# Mutating a minibinder against a DNA repair methyltransferase

The target is the methylated-DNA--[protein]-cysteine S-methyltransferase of Candidatus Vondammii sp. HM_W22. The site is a helix near the end of the chain, together with its flanking loops and a loop near the N-terminus.

Target sequence: MSYQAVIHSPIGPLGIITDGDKLYSIDFLPAGTKLQSATDAGTAQVTEELRNYFKHADWHFSLSLRPKGTAFQLSVWQQLRQIPIGEVRSYGQIAKALGTGPRAVGNACRNNPLPIVVPCHRVVAATGPGGYDGQTGGRNMEIKGWLLAHEGVNL

Starting binder, 93 residues: SSEEERLERTKERLSEQVALLEWFVQIVERNPELDAEMNKQIFKKQVRFIAELLAKADPDDPEVRRDREKVRRLEERFREYLRRARERARRAQ

The binder meets this site with its first two helices and the loop between them. Every structure and binding effect here is computed, not measured. Each round mutates the best design so far, which I call the parent sequence.

## Round 1: Ile27Leu

My guess from the prediction is that Ile27Leu greatly weakens binding. Ile27, on the binder's first helix, rests against target Glu142 and Gly145, whereas the leucine variant has no reliable placement. Only the branching differs, which suggests that shape matters here as well as hydrophobicity. Ile27 stays.

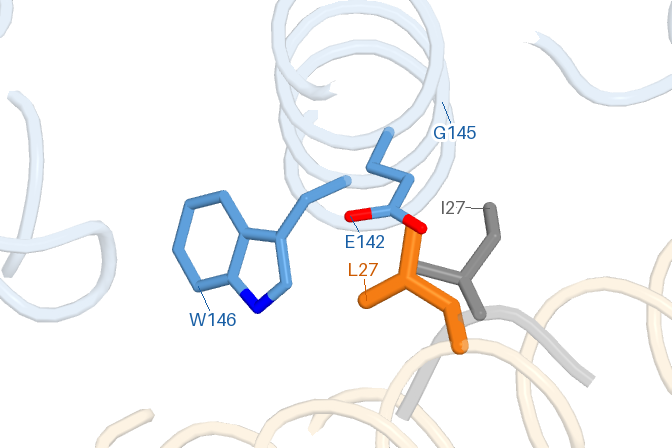
Ile27Leu, with the old side chain in gray, the new one in orange, and target Glu142, Gly145 and Trp146 in blue. Throughout, dashed lines are the polar contacts of just the one model drawn; a bond that most other predictions lack is treated as absent in the text.

## Round 2: Arg13Tyr/Glu16Gln

What Arg13Tyr/Glu16Gln does to predicted binding, relative to the parent sequence, is essentially nothing. On the first helix, Tyr13 reaches target Leu155 where arginine has no steady partner, and Gln16 touches Leu155 as glutamate does. The added contact brings no net benefit, and neither mutation is kept.

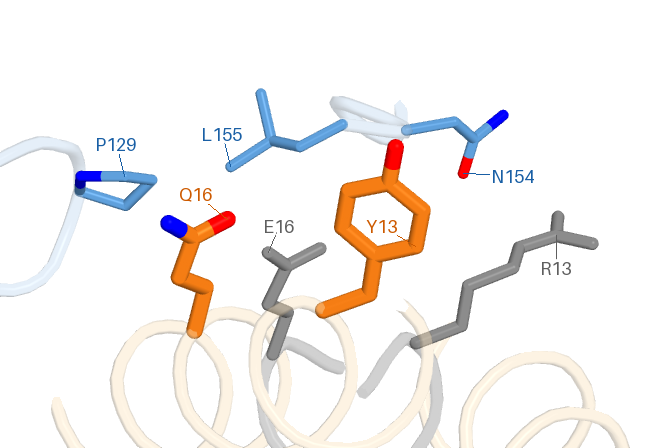
Arg13Tyr/Glu16Gln beside target Pro129, Asn154 and Leu155.

## Round 3: Glu16Arg/Trp23Phe

The predicted effect of Glu16Arg/Trp23Phe on binding is unfavorable. In the parent sequence, Glu16 lies against target Leu155, and Trp23, further along the first helix, covers target Gly130 and Gly145. The variant docks uncertainly and is dropped. Either the charge reversal or the smaller ring could be responsible.

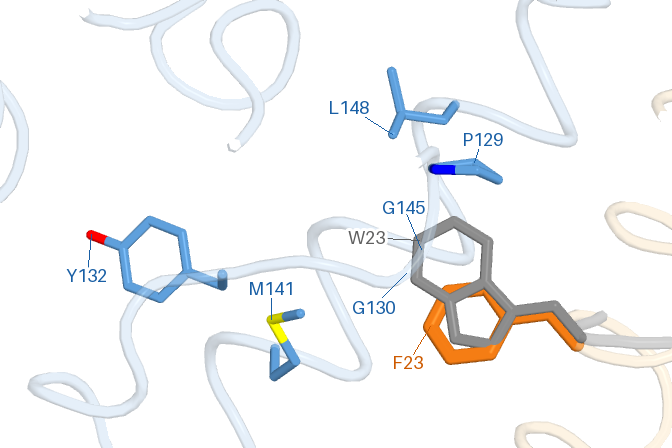
Trp23Phe near target Pro129, Gly130, Met141 and Gly145.

## Round 4: Ile27Tyr/Glu33Lys

The modelled interaction of Ile27Tyr/Glu33Lys loses a great deal of strength against the parent sequence. A large, polar-tipped ring replaces the isoleucine facing target Glu142 and Gly145, while binder loop residue 33, which has no steady target contact, flips charge. Without a trustworthy complex, I cannot separate their effects. Both are discarded.

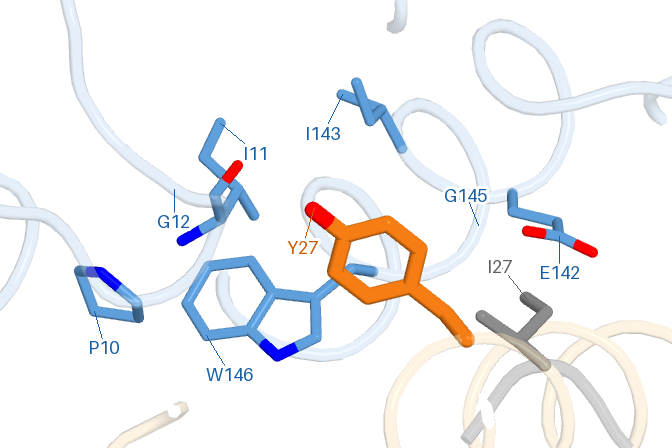
Ile27Tyr among target Ile11, Glu142, Ile143 and Trp146.

## Round 5: Trp23Phe/Ala57Leu

I expect Trp23Phe/Ala57Leu to weaken binding sharply. The ring over target Gly130 and Gly145 shrinks again, and a binder loop alanine with no steady target partner grows. No convincing pose results, so the parent sequence stands. Two losses cast suspicion on Phe23, but neither tests it alone.

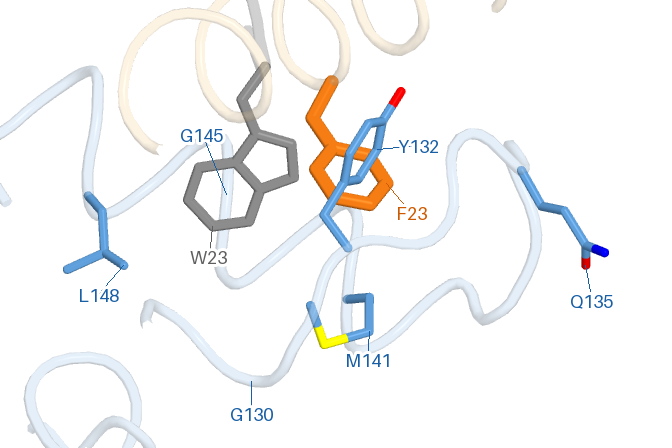
Trp23Phe with target Gly130, Tyr132, Met141 and Gly145.

## Round 6: Asp35Val/Phe49His

Relative to the parent sequence, Asp35Val/Phe49His reduces predicted binding. Asp35, in the binder's connecting loop, leans on target Pro10, and Phe49, on the second helix, grazes target Asn154. Branched valine might distort the loop, or histidine might be too polar, but the pose is too uncertain to tell. Neither carries forward.

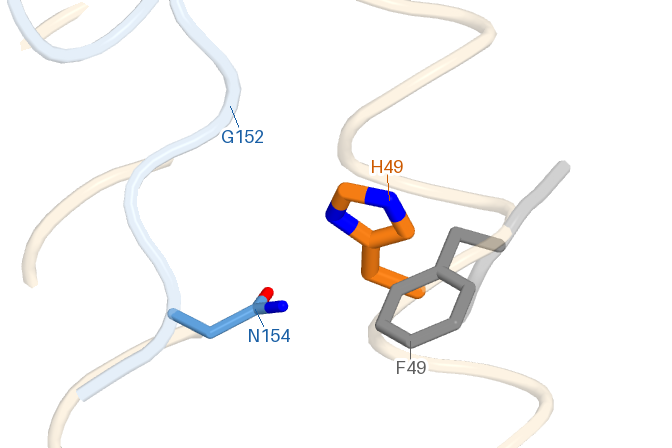
Phe49His next to target Gly152 and Asn154.

## Round 7: Asn39Gly

For Asn39Gly, the computed effect on binding is about nil. The second helix loses its hydrogen bond to target Trp146, while binder Leu34 picks up contact with that tryptophan and binder Gln17 with target Asn154. The bond seems dispensable, perhaps because the new contacts compensate. Asn39 remains.

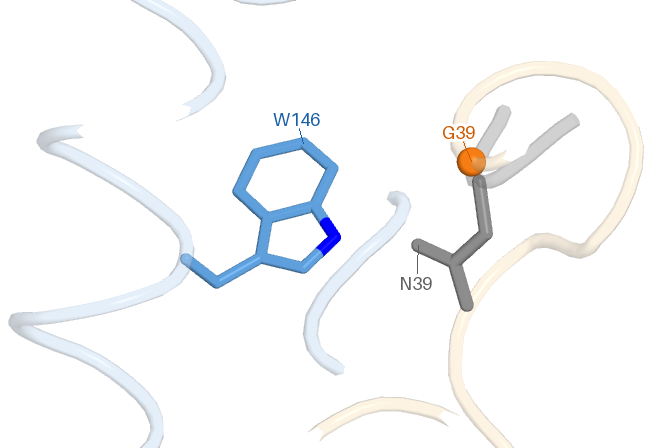
Asn39Gly opposite target Trp146.

## Round 8: Leu20Lys/Phe49Leu

The interaction made by Leu20Lys/Phe49Leu is predicted to be far weaker than that of the parent sequence. Leu20, on the first helix, only brushes target Val153, as Phe49 does target Asn154, yet the variant cannot be placed reliably. Partly burying lysine's charge could be costly, though losing the ring at 49 may also matter. The pair is dropped.

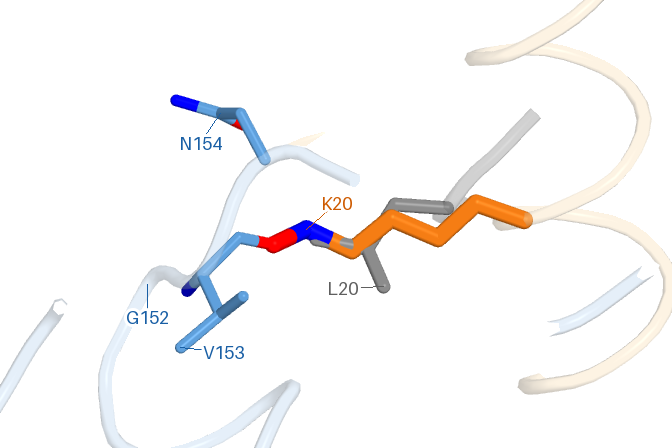
Leu20Lys near target Gly152, Val153 and Asn154.

## Round 9: Leu20Trp/Met38Tyr

Going by the prediction, Leu20Trp/Met38Tyr severely weakens binding. Met38, on the second helix, fits among target Pro10, Phe54 and Trp146, where a rigid ring may not follow a flexible chain. Tryptophan also adds bulk near target Val153. The variant has no clear binding mode and is set aside.

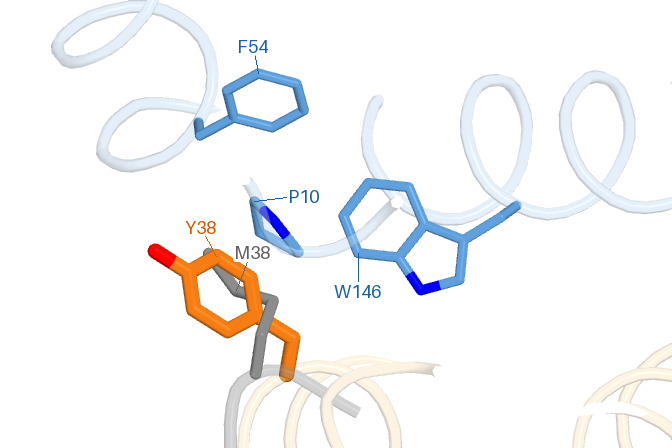
Met38Tyr with target Pro10, Phe54 and Trp146.

## Round 10: Leu20Ala/Trp23Asn

What Leu20Ala/Trp23Asn does to modelled binding is reduce it drastically. Both mutations strip hydrophobic surface from the face of the first helix that meets target Val153, Gly130 and Gly145. That plausibly explains why the variant finds no dependable placement. The parent sequence is retained.

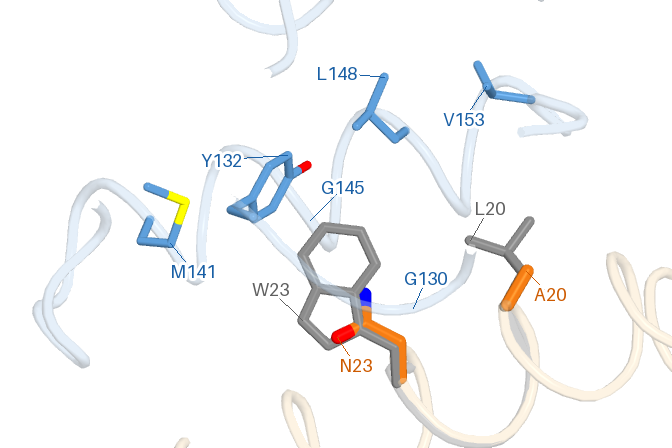
Leu20Ala/Trp23Asn laid onto the earlier design's pose, with target Gly130, Gly145, Leu148 and Val153.

## Round 11: Leu20Tyr/Phe24Ile

Leu20Tyr/Phe24Ile comes out as unfavorable for predicted binding. The first helix gains a ring near target Val153 and loses the one resting on target Ala149. Moving bulk by one helical turn may spoil the fit, although the new contacts are too uncertain to confirm it. Neither mutation is kept.

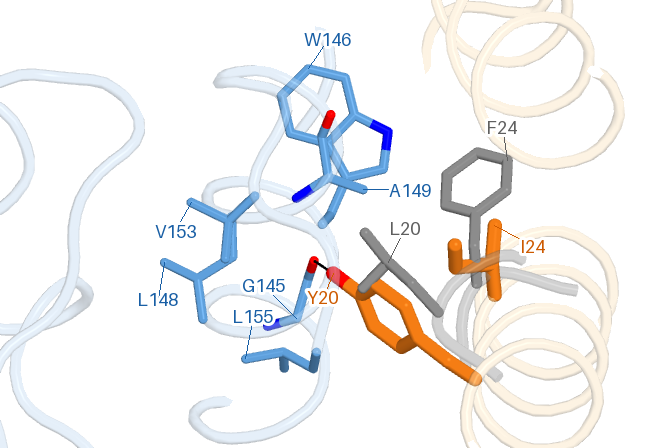
Leu20Tyr/Phe24Ile facing target Trp146, Leu148, Ala149 and Val153.

## Round 12: Ala19Ile/Leu20Ile

The computed interaction of Ala19Ile/Leu20Ile loses strength against the parent sequence. Binder Ala19 sits on target Pro129, where isoleucine may be too large, and position 20 changes shape near target Val153. Beta-branched residues also suit helices less well. The variant lacks a credible pose and goes no further.

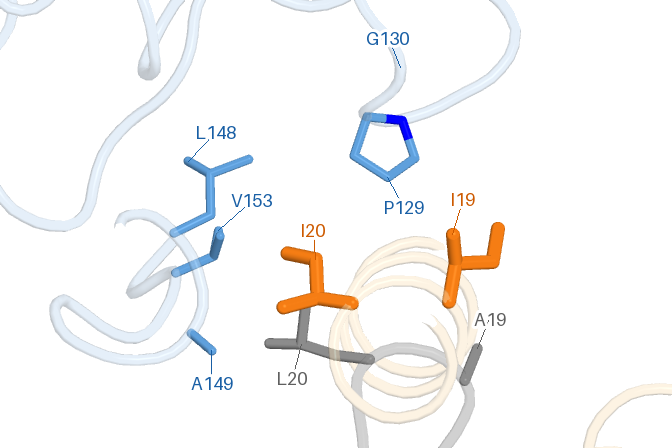
Ala19Ile/Leu20Ile beside target Pro129, Leu148 and Val153.

## Round 13: Gln26Arg/Ile27Phe

My guess from the prediction is that Gln26Arg/Ile27Phe strengthens binding. Where Ile27 meets target Glu142 and Gly145, Phe27 reaches Ile11, Glu142, Ile143 and Trp146, bridging the target's N-terminal loop and helix. Binder Phe24, Arg30 and Gln46 also gain packing against target Trp146, Glu142 and Ala149, respectively.

A phenyl ring suits this largely hydrophobic patch, and neither residue at 26 makes a steady contact, though the mutations are not tested separately. Both enter the parent sequence.

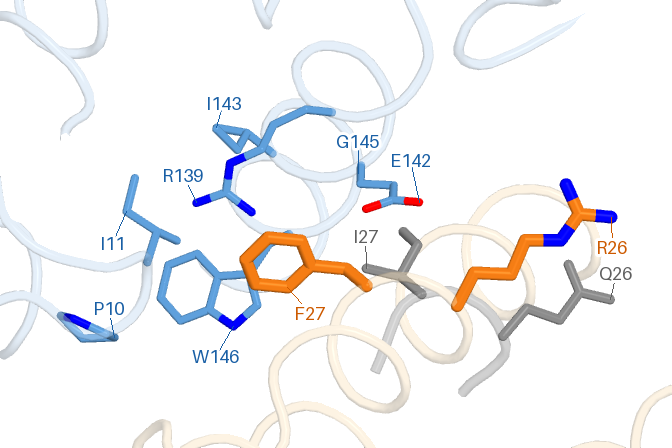
Gln26Arg/Ile27Phe with target Ile11, Glu142, Ile143 and Trp146.

## Round 14: Glu16Phe

Relative to the new parent sequence, Glu16Phe greatly improves predicted binding. Glutamate here touches target Gly128 and Leu155. Phenylalanine keeps both and adds Val124, Pro129 and Val153, so the likely benefit is a nonpolar ring replacing a charge in nonpolar surroundings. Elsewhere, binder Ala19, Arg26 and Phe49 settle against target Pro129, Glu142 and Gly152, respectively. Phe16 carries forward.

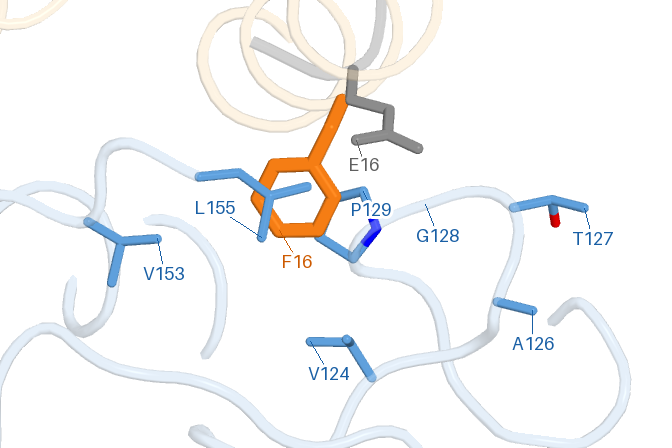
Glu16Phe among target Val124, Gly128, Pro129, Val153 and Leu155.

## Round 15: Leu20Glu

The modelled effect of Leu20Glu on binding is strongly unfavorable. By now binder Leu20 lies against target Gly145 and Leu148, and with glutamate the complex is no longer well defined. A carboxylate there would probably shed water without finding a charged partner. Leu20 stays.

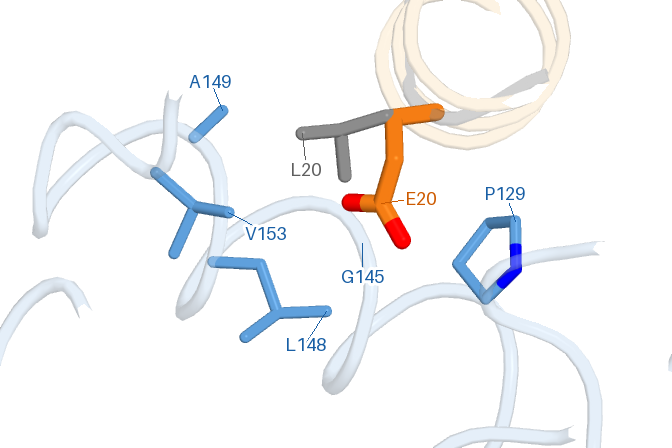
Leu20Glu laid onto the earlier design's pose, near target Gly145, Leu148 and Val153.

## Round 16: Trp23Leu/Leu34Tyr

The predicted interaction of Trp23Leu/Leu34Tyr gains strength over the parent sequence. Leu23 keeps tryptophan's contacts with target Pro129, Met141 and Gly145 but gives up Gly130 and Thr136. In the binder's loop, Leu34 touches only target Ile11, while Tyr34 spreads across His8, Pro10, Ile11 and Gly12.

The broader loop contact may outweigh what position 23 gives up, or leucine may itself fit better. Both mutations are kept.

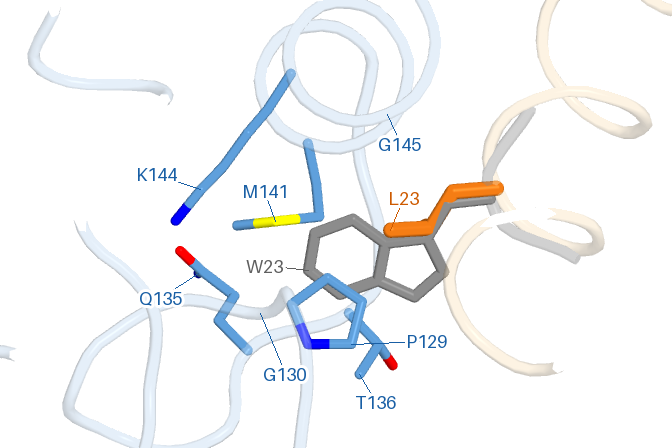
Trp23Leu against target Pro129, Met141 and Gly145.

## Round 17: Phe27Tyr

I expect Phe27Tyr to leave binding about unchanged. Tyrosine retains the packing with target Ile11, Glu142, Ile143 and Trp146 and adds a hydrogen bond to the backbone of Pro10. Binder Tyr34 loses touch with target Ile11, which may cancel any gain. Since tyrosine fits here, the loss in round 4 may reflect Glu33Lys or the earlier sequence context. Phe27 remains.

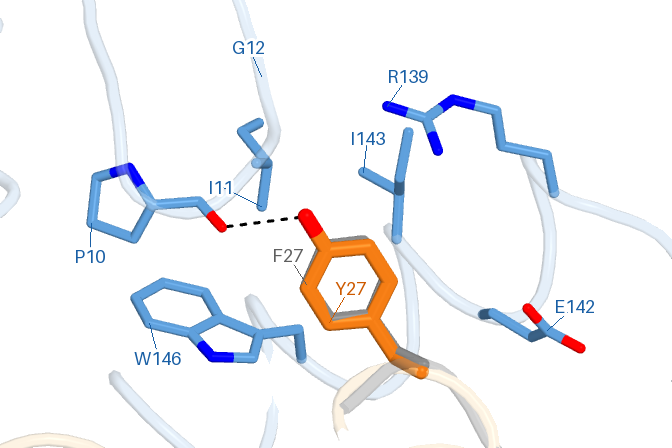
Phe27Tyr with target Pro10, Ile11, Glu142, Ile143 and Trp146.

## The best design and what the target wants

The best design comes from round 16 and carries Glu16Phe/Trp23Leu/Gln26Arg/Ile27Phe/Leu34Tyr. It has a confidently modelled interface and is predicted to bind far better than the start.

Final sequence: SSEEERLERTKERLSFQVALLELFVRFVERNPEYDAEMNKQIFKKQVRFIAELLAKADPDDPEVRRDREKVRRLEERFREYLRRARERARRAQ

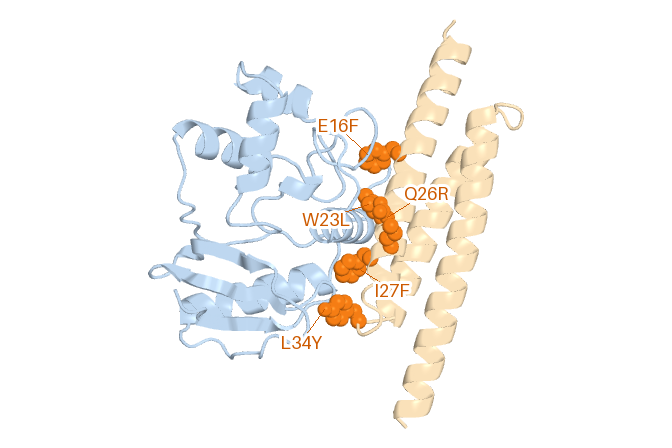
The final complex, with the target in pale blue, the binder in pale orange and the mutated side chains as orange spheres.

The predictions favor a hydrophobic face along the binder's first helix. The clearest evidence is for phenylalanine at 16, between target Val124, Pro129 and Leu155. They also favor an aromatic ring at 27 against target Ile11, Ile143 and Trp146, and leucine at 23 together with tyrosine at 34 over the target's N-terminal loop, although these gains come from paired mutations.

Binder Phe24, Met38 and Ile42 complete the modelled packing around target Trp146. Polar residues line the edges, where binder Arg30 forms a salt bridge with target Glu142 and Arg26 hydrogen-bonds to the backbone of target Thr136. Removing a hydrogen bond at 39 or adding one at 27 makes little predicted difference.

The predictions argue against glutamate at 20 and leucine at 27. Every variant that replaces Leu20 fares worse, mostly alongside a second mutation, so leucine is the best-supported choice there.